User: The target is the PH domain of human 1-phosphatidylinositol 4,5-bisphosphate phosphodiesterase delta-4.

Target sequence: LLMQEGMPMRKVRSKSWKKLRYFRLQNDGMTVWHARQARGSAKPSFSISDVETIRNGHDSELLRSLAEELPLEQGFTIVFHGRRSNLDLMANSVEEAQIWMRGLQLLVD

Starting minibinder: SLADLKFIVNQDFNLFKEDLEDFIEELFQLTTQLFFTGSTAVAQKIKKLINDFPAHLKDLFDKFIKELQQLRKEVEARRAAGLPPN

The two are predicted to dock like this:
């Protein structure tokens, strides 16, 4: 359960603001937590129940604007139900992005 | 609706607050590292951070203020019409 071990990914807020966060699916498989540091205080980021769908990085205008820095295959967007803003993420590898995209989609289904 | 506007205002304030907290924490950590190591690489990270954050912050703050002004106007219009502020 690689998502439960935790992975660093960049939270992307704008072309000029991409910050590393350590994301970890909790052992109950229901909540993703994040921390600013690998061993720092973690706090809830989102619940699986709040996720409407997972979109490929190619579907995000913001992530496409970063394609010259990192491959779009490393990026994905978490779309939430209701009025909550999307969460754009860039993993450190295509494999890690696929683990999260496929894993999250399976949990949402 | 007024509830949707209140939600959006709160959400964007919290995004602004989160990014400001990220900036402050990173600046503190890099400054501490610079004091202990004198690293040119750390100095360059500080330079990049100081250059990147104001550009990002302006957009977030302007968005939040625009939304807050919309909320203020909606509440004032409801009050003038004798409606509840909710």
């Amino acid at each position: 359960l690689l998502m439960q071990e935790g992975m660093p990914m960049r939270k992307v807020r704008s072309k000029s603001w991409k910050k590393l966060r350590y994301f970890r699916l909790q052992n109950d498989g229901m909540t993703v937590w994040h921390a600013r540091q690998a061993r720092g205080s973690a706090k809830p980021s989102f619940s699986i129940s709040d996720v409407e769908t997972i979109r490929n990085g190619h579907d995000s205008e913001l992530l496409r604007s970063l394609a010259e820095e990192l491959p779009l295959e490393q990026g994905f967007t978490i779309v939430f139900h209701g009025r909550r803003s999307n969460l754009d993420l860039m993993a450190n590898s295509v494999e890690e992005a696929q683990i999260w995209m496929r894993g999250l989609q399976l949990l949402v289904d | 609706s007024l509830a949707d506007l209140k939600f959006i205002v709160n959400q964007d304030f919290n995004l602004f607050k989160e990014d400001l907290e990220d900036f402050i924490e990173e600046l503190f950590q890099l400054t501490t590292q610079l004091f202990f190591t004198g690293s040119t690489a750390v100095a360059q990270k500080i330079k990049k951070l100081i250059n990147d954050f104001p550009a990002h912050l302006k957009d977030l703050f302007d968005k939040f203020i625009k939304e807050l002004q919309q909320l203020r106007k909606e509440v004032e219009a409801r009050r003038a019409a004798g409606l509840p502020p909710n």

Reply: Every structure and effect here is computationally predicted, with nothing measured in a lab.

User: The first round swaps D22P in the binder's helix 1, where the aspartate forms salt bridges with the target's K11, R21 and R36. What happens?

Reply: It ranks far worse than the starting design, which remains the running best. No reliable complex is predicted. Proline removes the charge that pairs with those basic residues and tends to disrupt a helix, so either effect could be responsible.

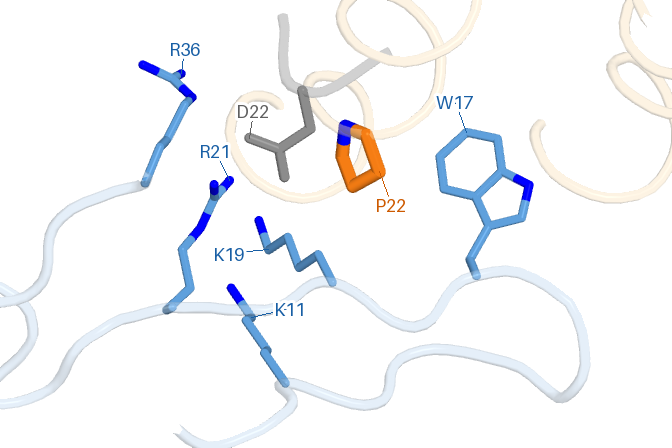
Binder swap D22P, with the old side chain gray, the new one orange, and target K11, W17, K19, R21 and R36 blue. In every panel, a dashed line is a polar contact in that particular model; some don't hold up in repeat predictions, and the text doesn't count them.

User: Earlier in that helix, binder F7 rests against target R83. How does F7E fare?

Reply: The variant is a poorer predicted binder. The glutamate only grazes R83, and binder Q11 loses its hydrogen bonds to target S85 and to the backbone of R83 and S85. Although an acid seems a natural partner for arginine, the ring's packing probably does more to hold this stretch in place.

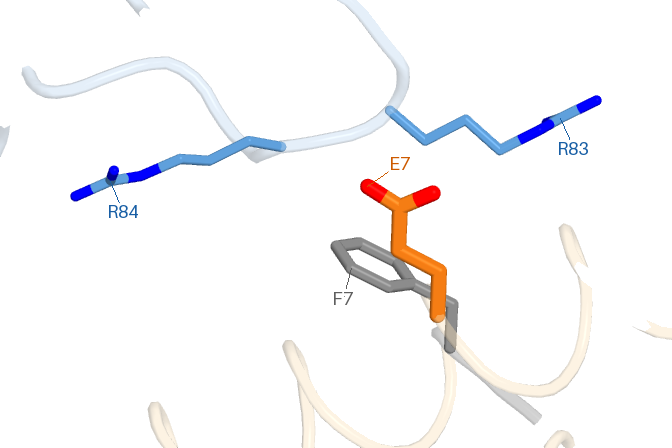
F7E beside target R83 and R84.

User: What about E18Y? This helix 1 glutamate makes salt bridges to target K11, R13 and R21.

Reply: That swap is predicted to be very harmful, and the binder can no longer be placed with confidence. A neutral, bulky tyrosine is probably a poor substitute for an acid amid these positive charges.

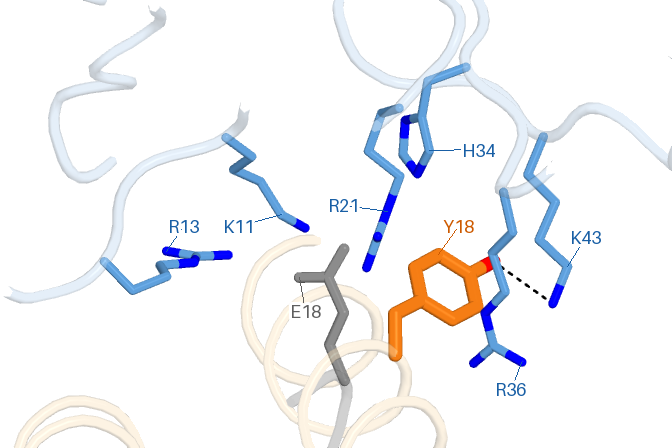
E18Y with target K11, R13, R21, H34, R36 and K43.

User: Binder Q29, further along helix 1, only brushes target Q37. What does Q29K do?

Reply: It ranks far worse, with no dependable bound structure. So faint an original contact does not explain the drop, though the added positive charge may be unwelcome near this basic surface.

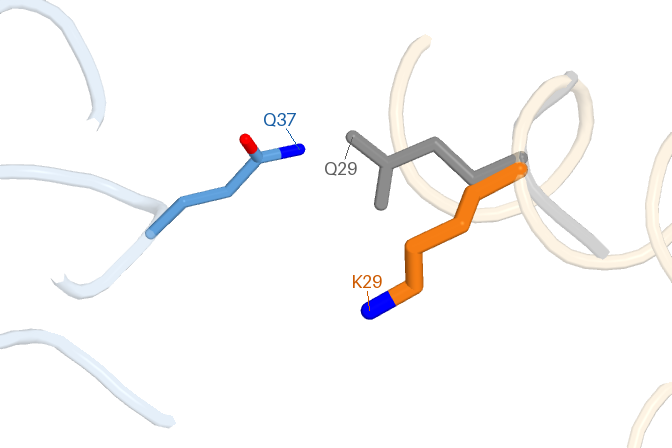
Q29K laid onto the earlier design's pose, near target Q37.

User: In helix 1, D19 forms salt bridges with target K11 and R13 and lies against R13 and W17. How does D19W compare?

Reply: The swap is predicted to be severely damaging, leaving the binder's position uncertain. Tryptophan cannot replace the ionic pairing, and its large ring may crowd the spot that aspartate fills.

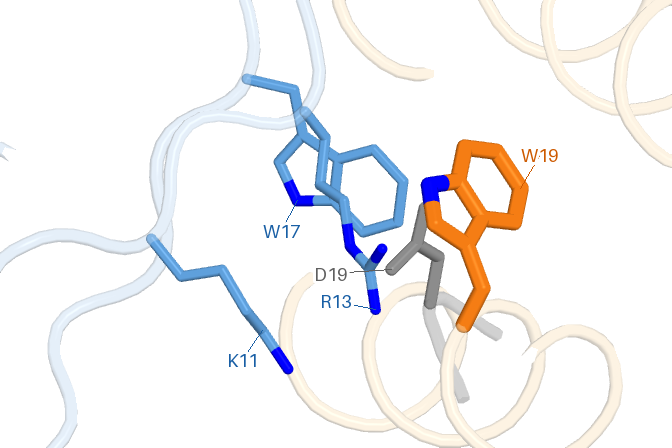
D19W among target K11, R13 and W17.

User: Back at binder E18, the partner of target K11, R13 and R21, what comes of E18W?

Reply: This is a much poorer predicted binder, and no convincing complex emerges. Tyrosine and tryptophan both remove the charge while adding bulk, so their shared outcome could reflect either change.

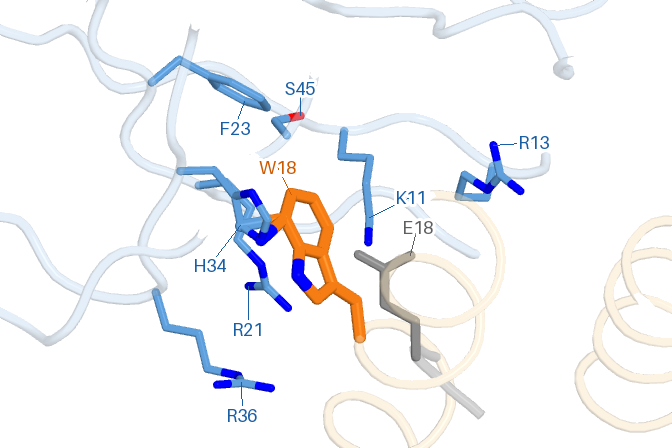
E18W with the target's K11, R13, R21, F23, H34, R36 and S45.

User: E25, also in the binder's helix 1, makes only glancing contact with target R36 and Q37. What is the result of E25F?

Reply: It ranks better and becomes the running best, so F25 is carried forward. The phenylalanine packs against both R36 and Q37. Arginine and glutamine offer methylene groups and flat ends for a ring to lie on, which probably serves better here than a loosely engaged acid.

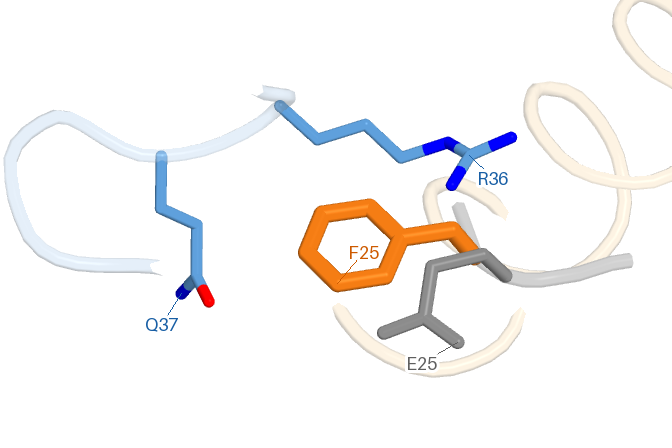
E25F next to target R36 and Q37.

User: On the binder's helix 2, D52 sits against target W17. How does D52W do?

Reply: Against the new running best it ranks far worse, and the prediction settles on no trustworthy arrangement. There may be too little room for another large ring beside W17, and the lost negative charge could also matter.

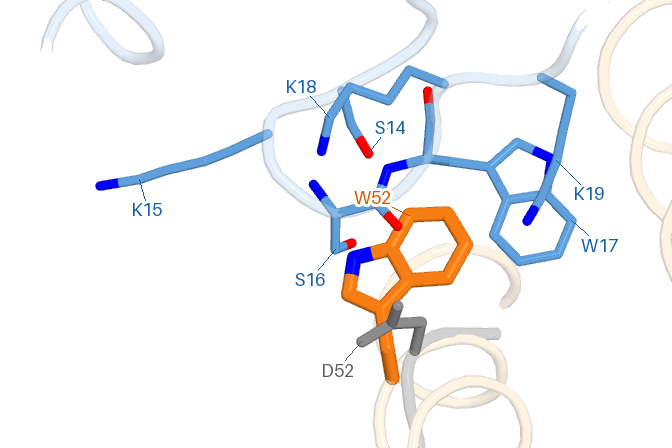
D52W overlaid on the earlier design's pose, with target S14, K15, S16, W17, K18 and K19.

User: Binder D19 pairs with target K11 and R13 and also touches W17. What happens with D19K?

Reply: The prediction is that it is very harmful, with no clear docking. Lysine would put a positive charge beside K11 and R13. Together with D19W, this suggests that the position needs a small, acidic side chain.

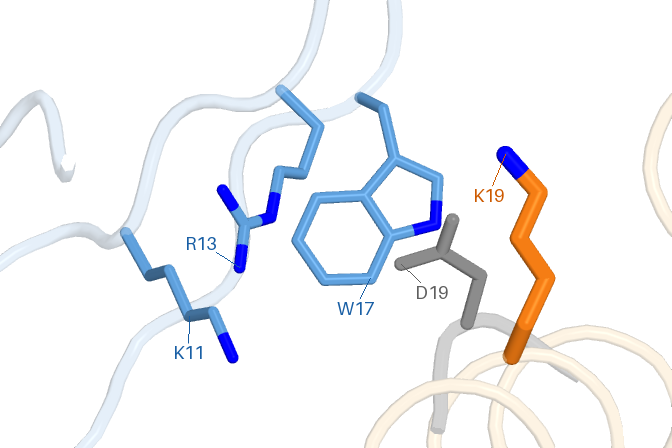
D19K among target K11, R13 and W17.

User: F53 in helix 2 is another binder residue packed against target W17. What about F53S?

Reply: A far poorer predicted binder results, with no reliable placement on the target. Small, polar serine probably leaves W17 without part of its hydrophobic seat, and it may also loosen the binder's own packing.

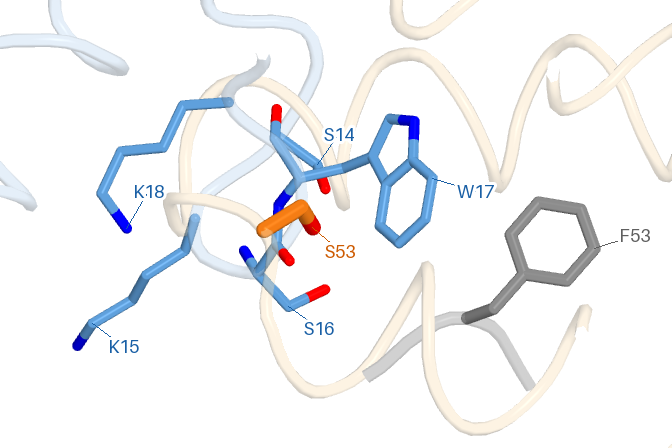
F53S superimposed on the earlier design's pose, with target S14, K15, S16, W17 and K18.

User: Binder F23 meets that same tryptophan from helix 1. How is F23M judged?

Reply: It is predicted to be highly damaging. The modelled complex is too uncertain to read contacts from. Methionine is hydrophobic too, so the result hints that W17 needs the flat, rigid shape of a ring here.

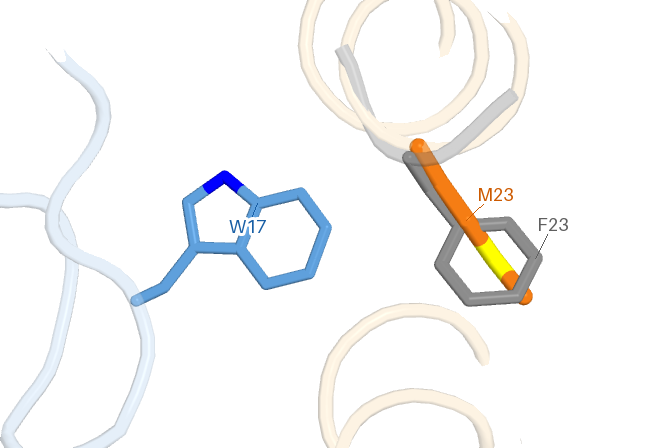
F23M beside target W17.

User: In helix 2, H56 lies against target R13 and W17 and hydrogen bonds to S14. What does H56F give?

Reply: The design ranks far worse and has no well-defined bound position. Phenylalanine keeps a ring but lacks histidine's nitrogens, so losing the bond to S14 is a plausible cause, as is the slightly larger size.

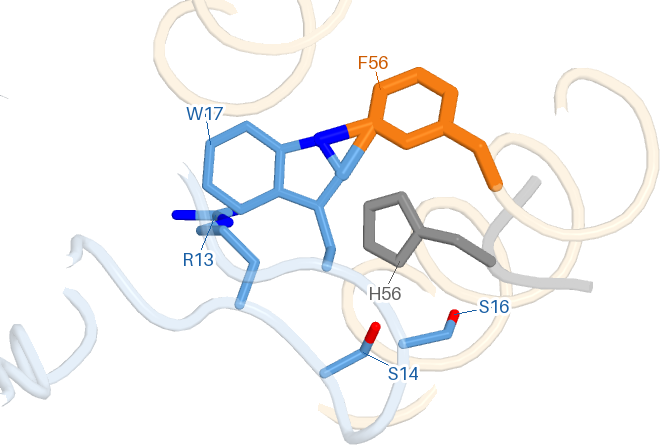
H56F with target R13, S14, S16 and W17.

User: Its neighbour on the binder, A55, just grazes target S16. How does A55K turn out?

Reply: This swap is predicted to be helpful, and it joins E25F in the running best. The lysine still makes only marginal contact with S16, so the contacts do not explain the gain.

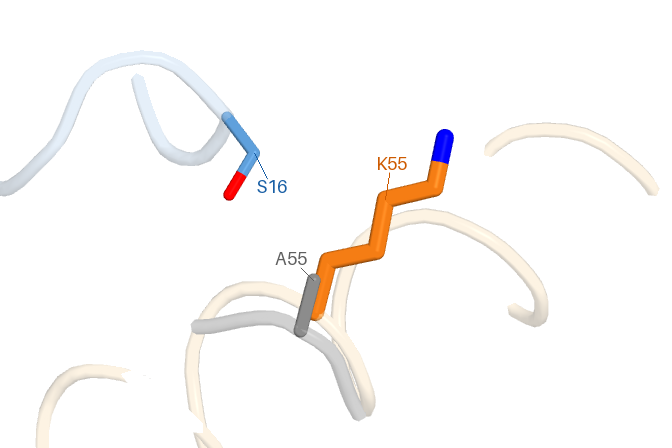
A55K near target S16.

User: Near the start of helix 1, binder A3 lightly touches target R83. What is the effect of A3S?

Reply: It is predicted to be harmless, ranking about the same, and the running best keeps A3. Serine gains hydrogen bonds to R83, including one involving backbone. Such bonds near a helix end may do little more than replace bonds to water.

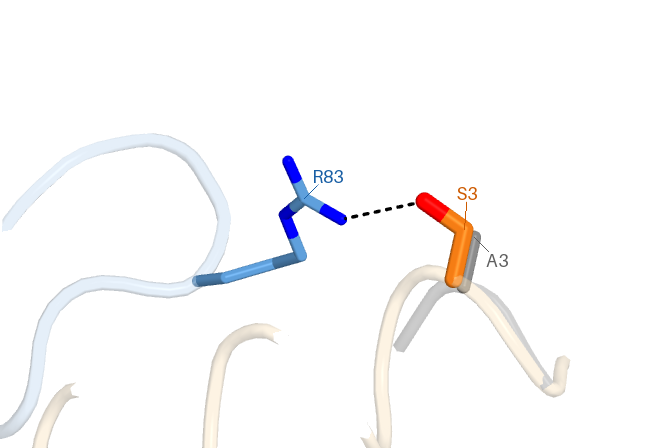
A3S beside target R83.

User: Binder N10, in helix 1, has no consistent contact with the target. What about N10D?

Reply: The variant is a better predicted binder, and the running best now carries N10D/E25F/A55K. The aspartate finds no steady partner either, but contacts appear elsewhere: binder F7 packs against target R84, binder E74 forms a salt bridge with target R83, and binder K63 comes near the similarly charged target R13. Extra negative charge may suit the basic site or shift the binder a little, though the cause is uncertain.

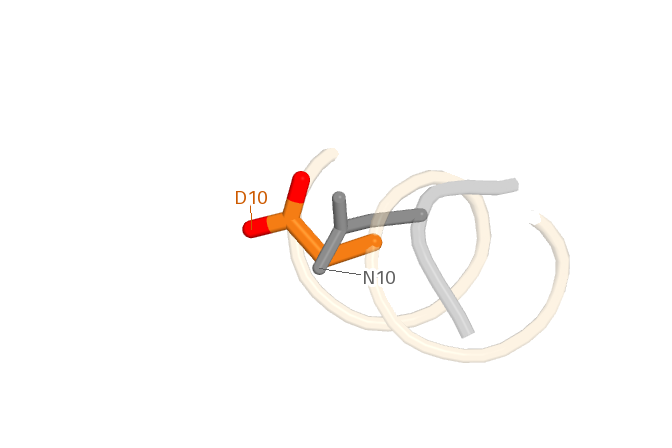
N10D, with no target residue close enough to be drawn.

User: L60 in the binder's helix 2 has only a slight contact with target R13. How does L60G rank?

Reply: It ranks worse and is dropped. Glycine has no lasting target contact, binder D19 stops packing against R13, and binder D59 stops packing against target S14. Binder K63 is also no longer close to R13. Leucine probably supports this region from behind, whereas glycine leaves a gap and makes a helix more flexible.

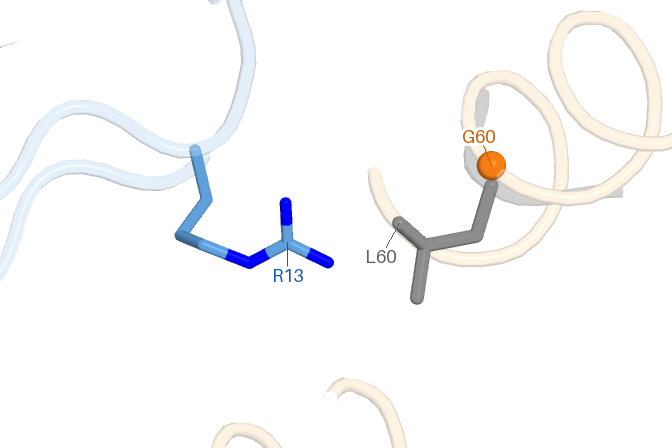
L60G near target R13.

User: Suppose D19W is tried on this running best, again replacing the aspartate that engages target K11, R13 and W17. What then?

Reply: Once more it is predicted to be severely damaging, without a credible complex. The swaps gained elsewhere do not compensate, which supports the inference that this site needs a compact acid.

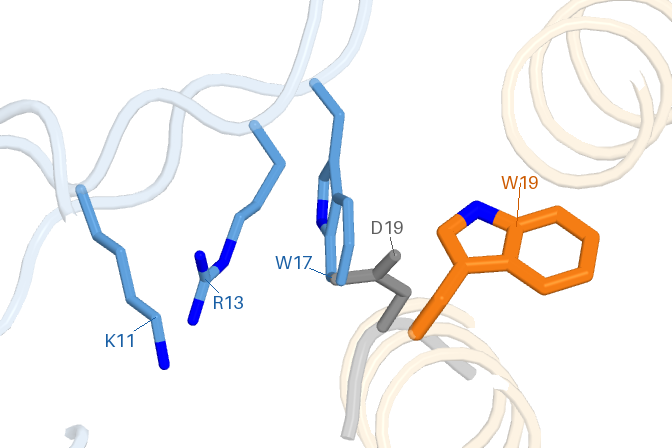
D19W in the updated design, with target K11, R13 and W17.

User: Binder E26, in helix 1, packs against target K19 and forms a salt bridge with it. What does E26D do?

Reply: It is predicted to be tolerated, with essentially no change in rank, so E26 stays. Aspartate keeps both the packing and the salt bridge, probably because the flexible lysine can reach the shorter acid.

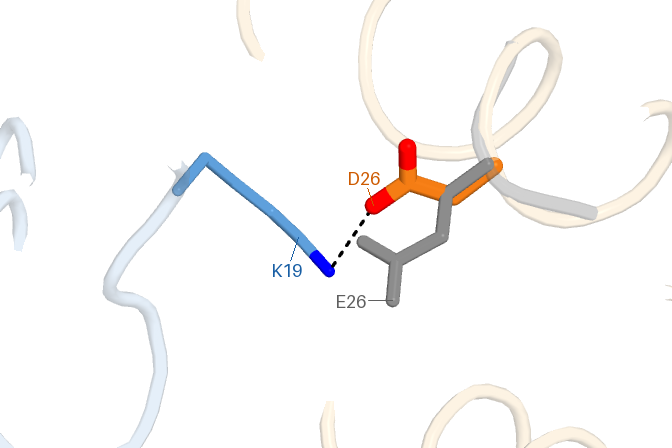
E26D beside target K19.

User: Which design is best overall?

Reply: The one carrying N10D/E25F/A55K, which ranks far better than the start and has a confidently predicted interface.

Its sequence: SLADLKFIVDQDFNLFKEDLEDFIFELFQLTTQLFFTGSTAVAQKIKKLINDFPKHLKDLFDKFIKELQQLRKEVEARRAAGLPPN

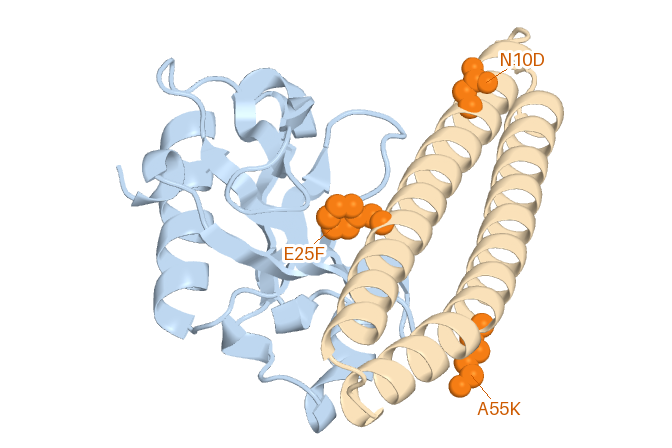
The whole final complex, with the target pale blue, the binder pale orange and the side chains from N10D/E25F/A55K as orange spheres.

User: What does this target want from a binder?

Reply: The predictions favor an acidic helix facing the target's basic residues. Binder D19 pairs with target K11 and R13, binder D22 with target K11, R21 and R36, and binder E21 with target R36. Either acid at binder position 26 serves target K19. Binder E18 is also worth keeping, since both aromatic replacements rank far worse, although its starting salt bridges are not among the final design's main contacts.

They also favor a close fit around target W17, built from binder F23, L49, D52, F53 and H56. Phenylalanine is preferred at 23 and 53, the small aspartate at 52, and histidine, which can hydrogen bond to target S14, at 56. Elsewhere, rings outrank glutamate against arginine: binder F7 lies on target R83 and R84, apparently supporting the hydrogen bonds of binder Q11, and binder F25 lies on target R36 and Q37. Binder D10 and K55 are favored for less clear reasons.

The predictions argue against proline at binder position 22, large aromatics at 18, 19 or 52, lysine at 19 or 29, and glycine in place of the supporting L60.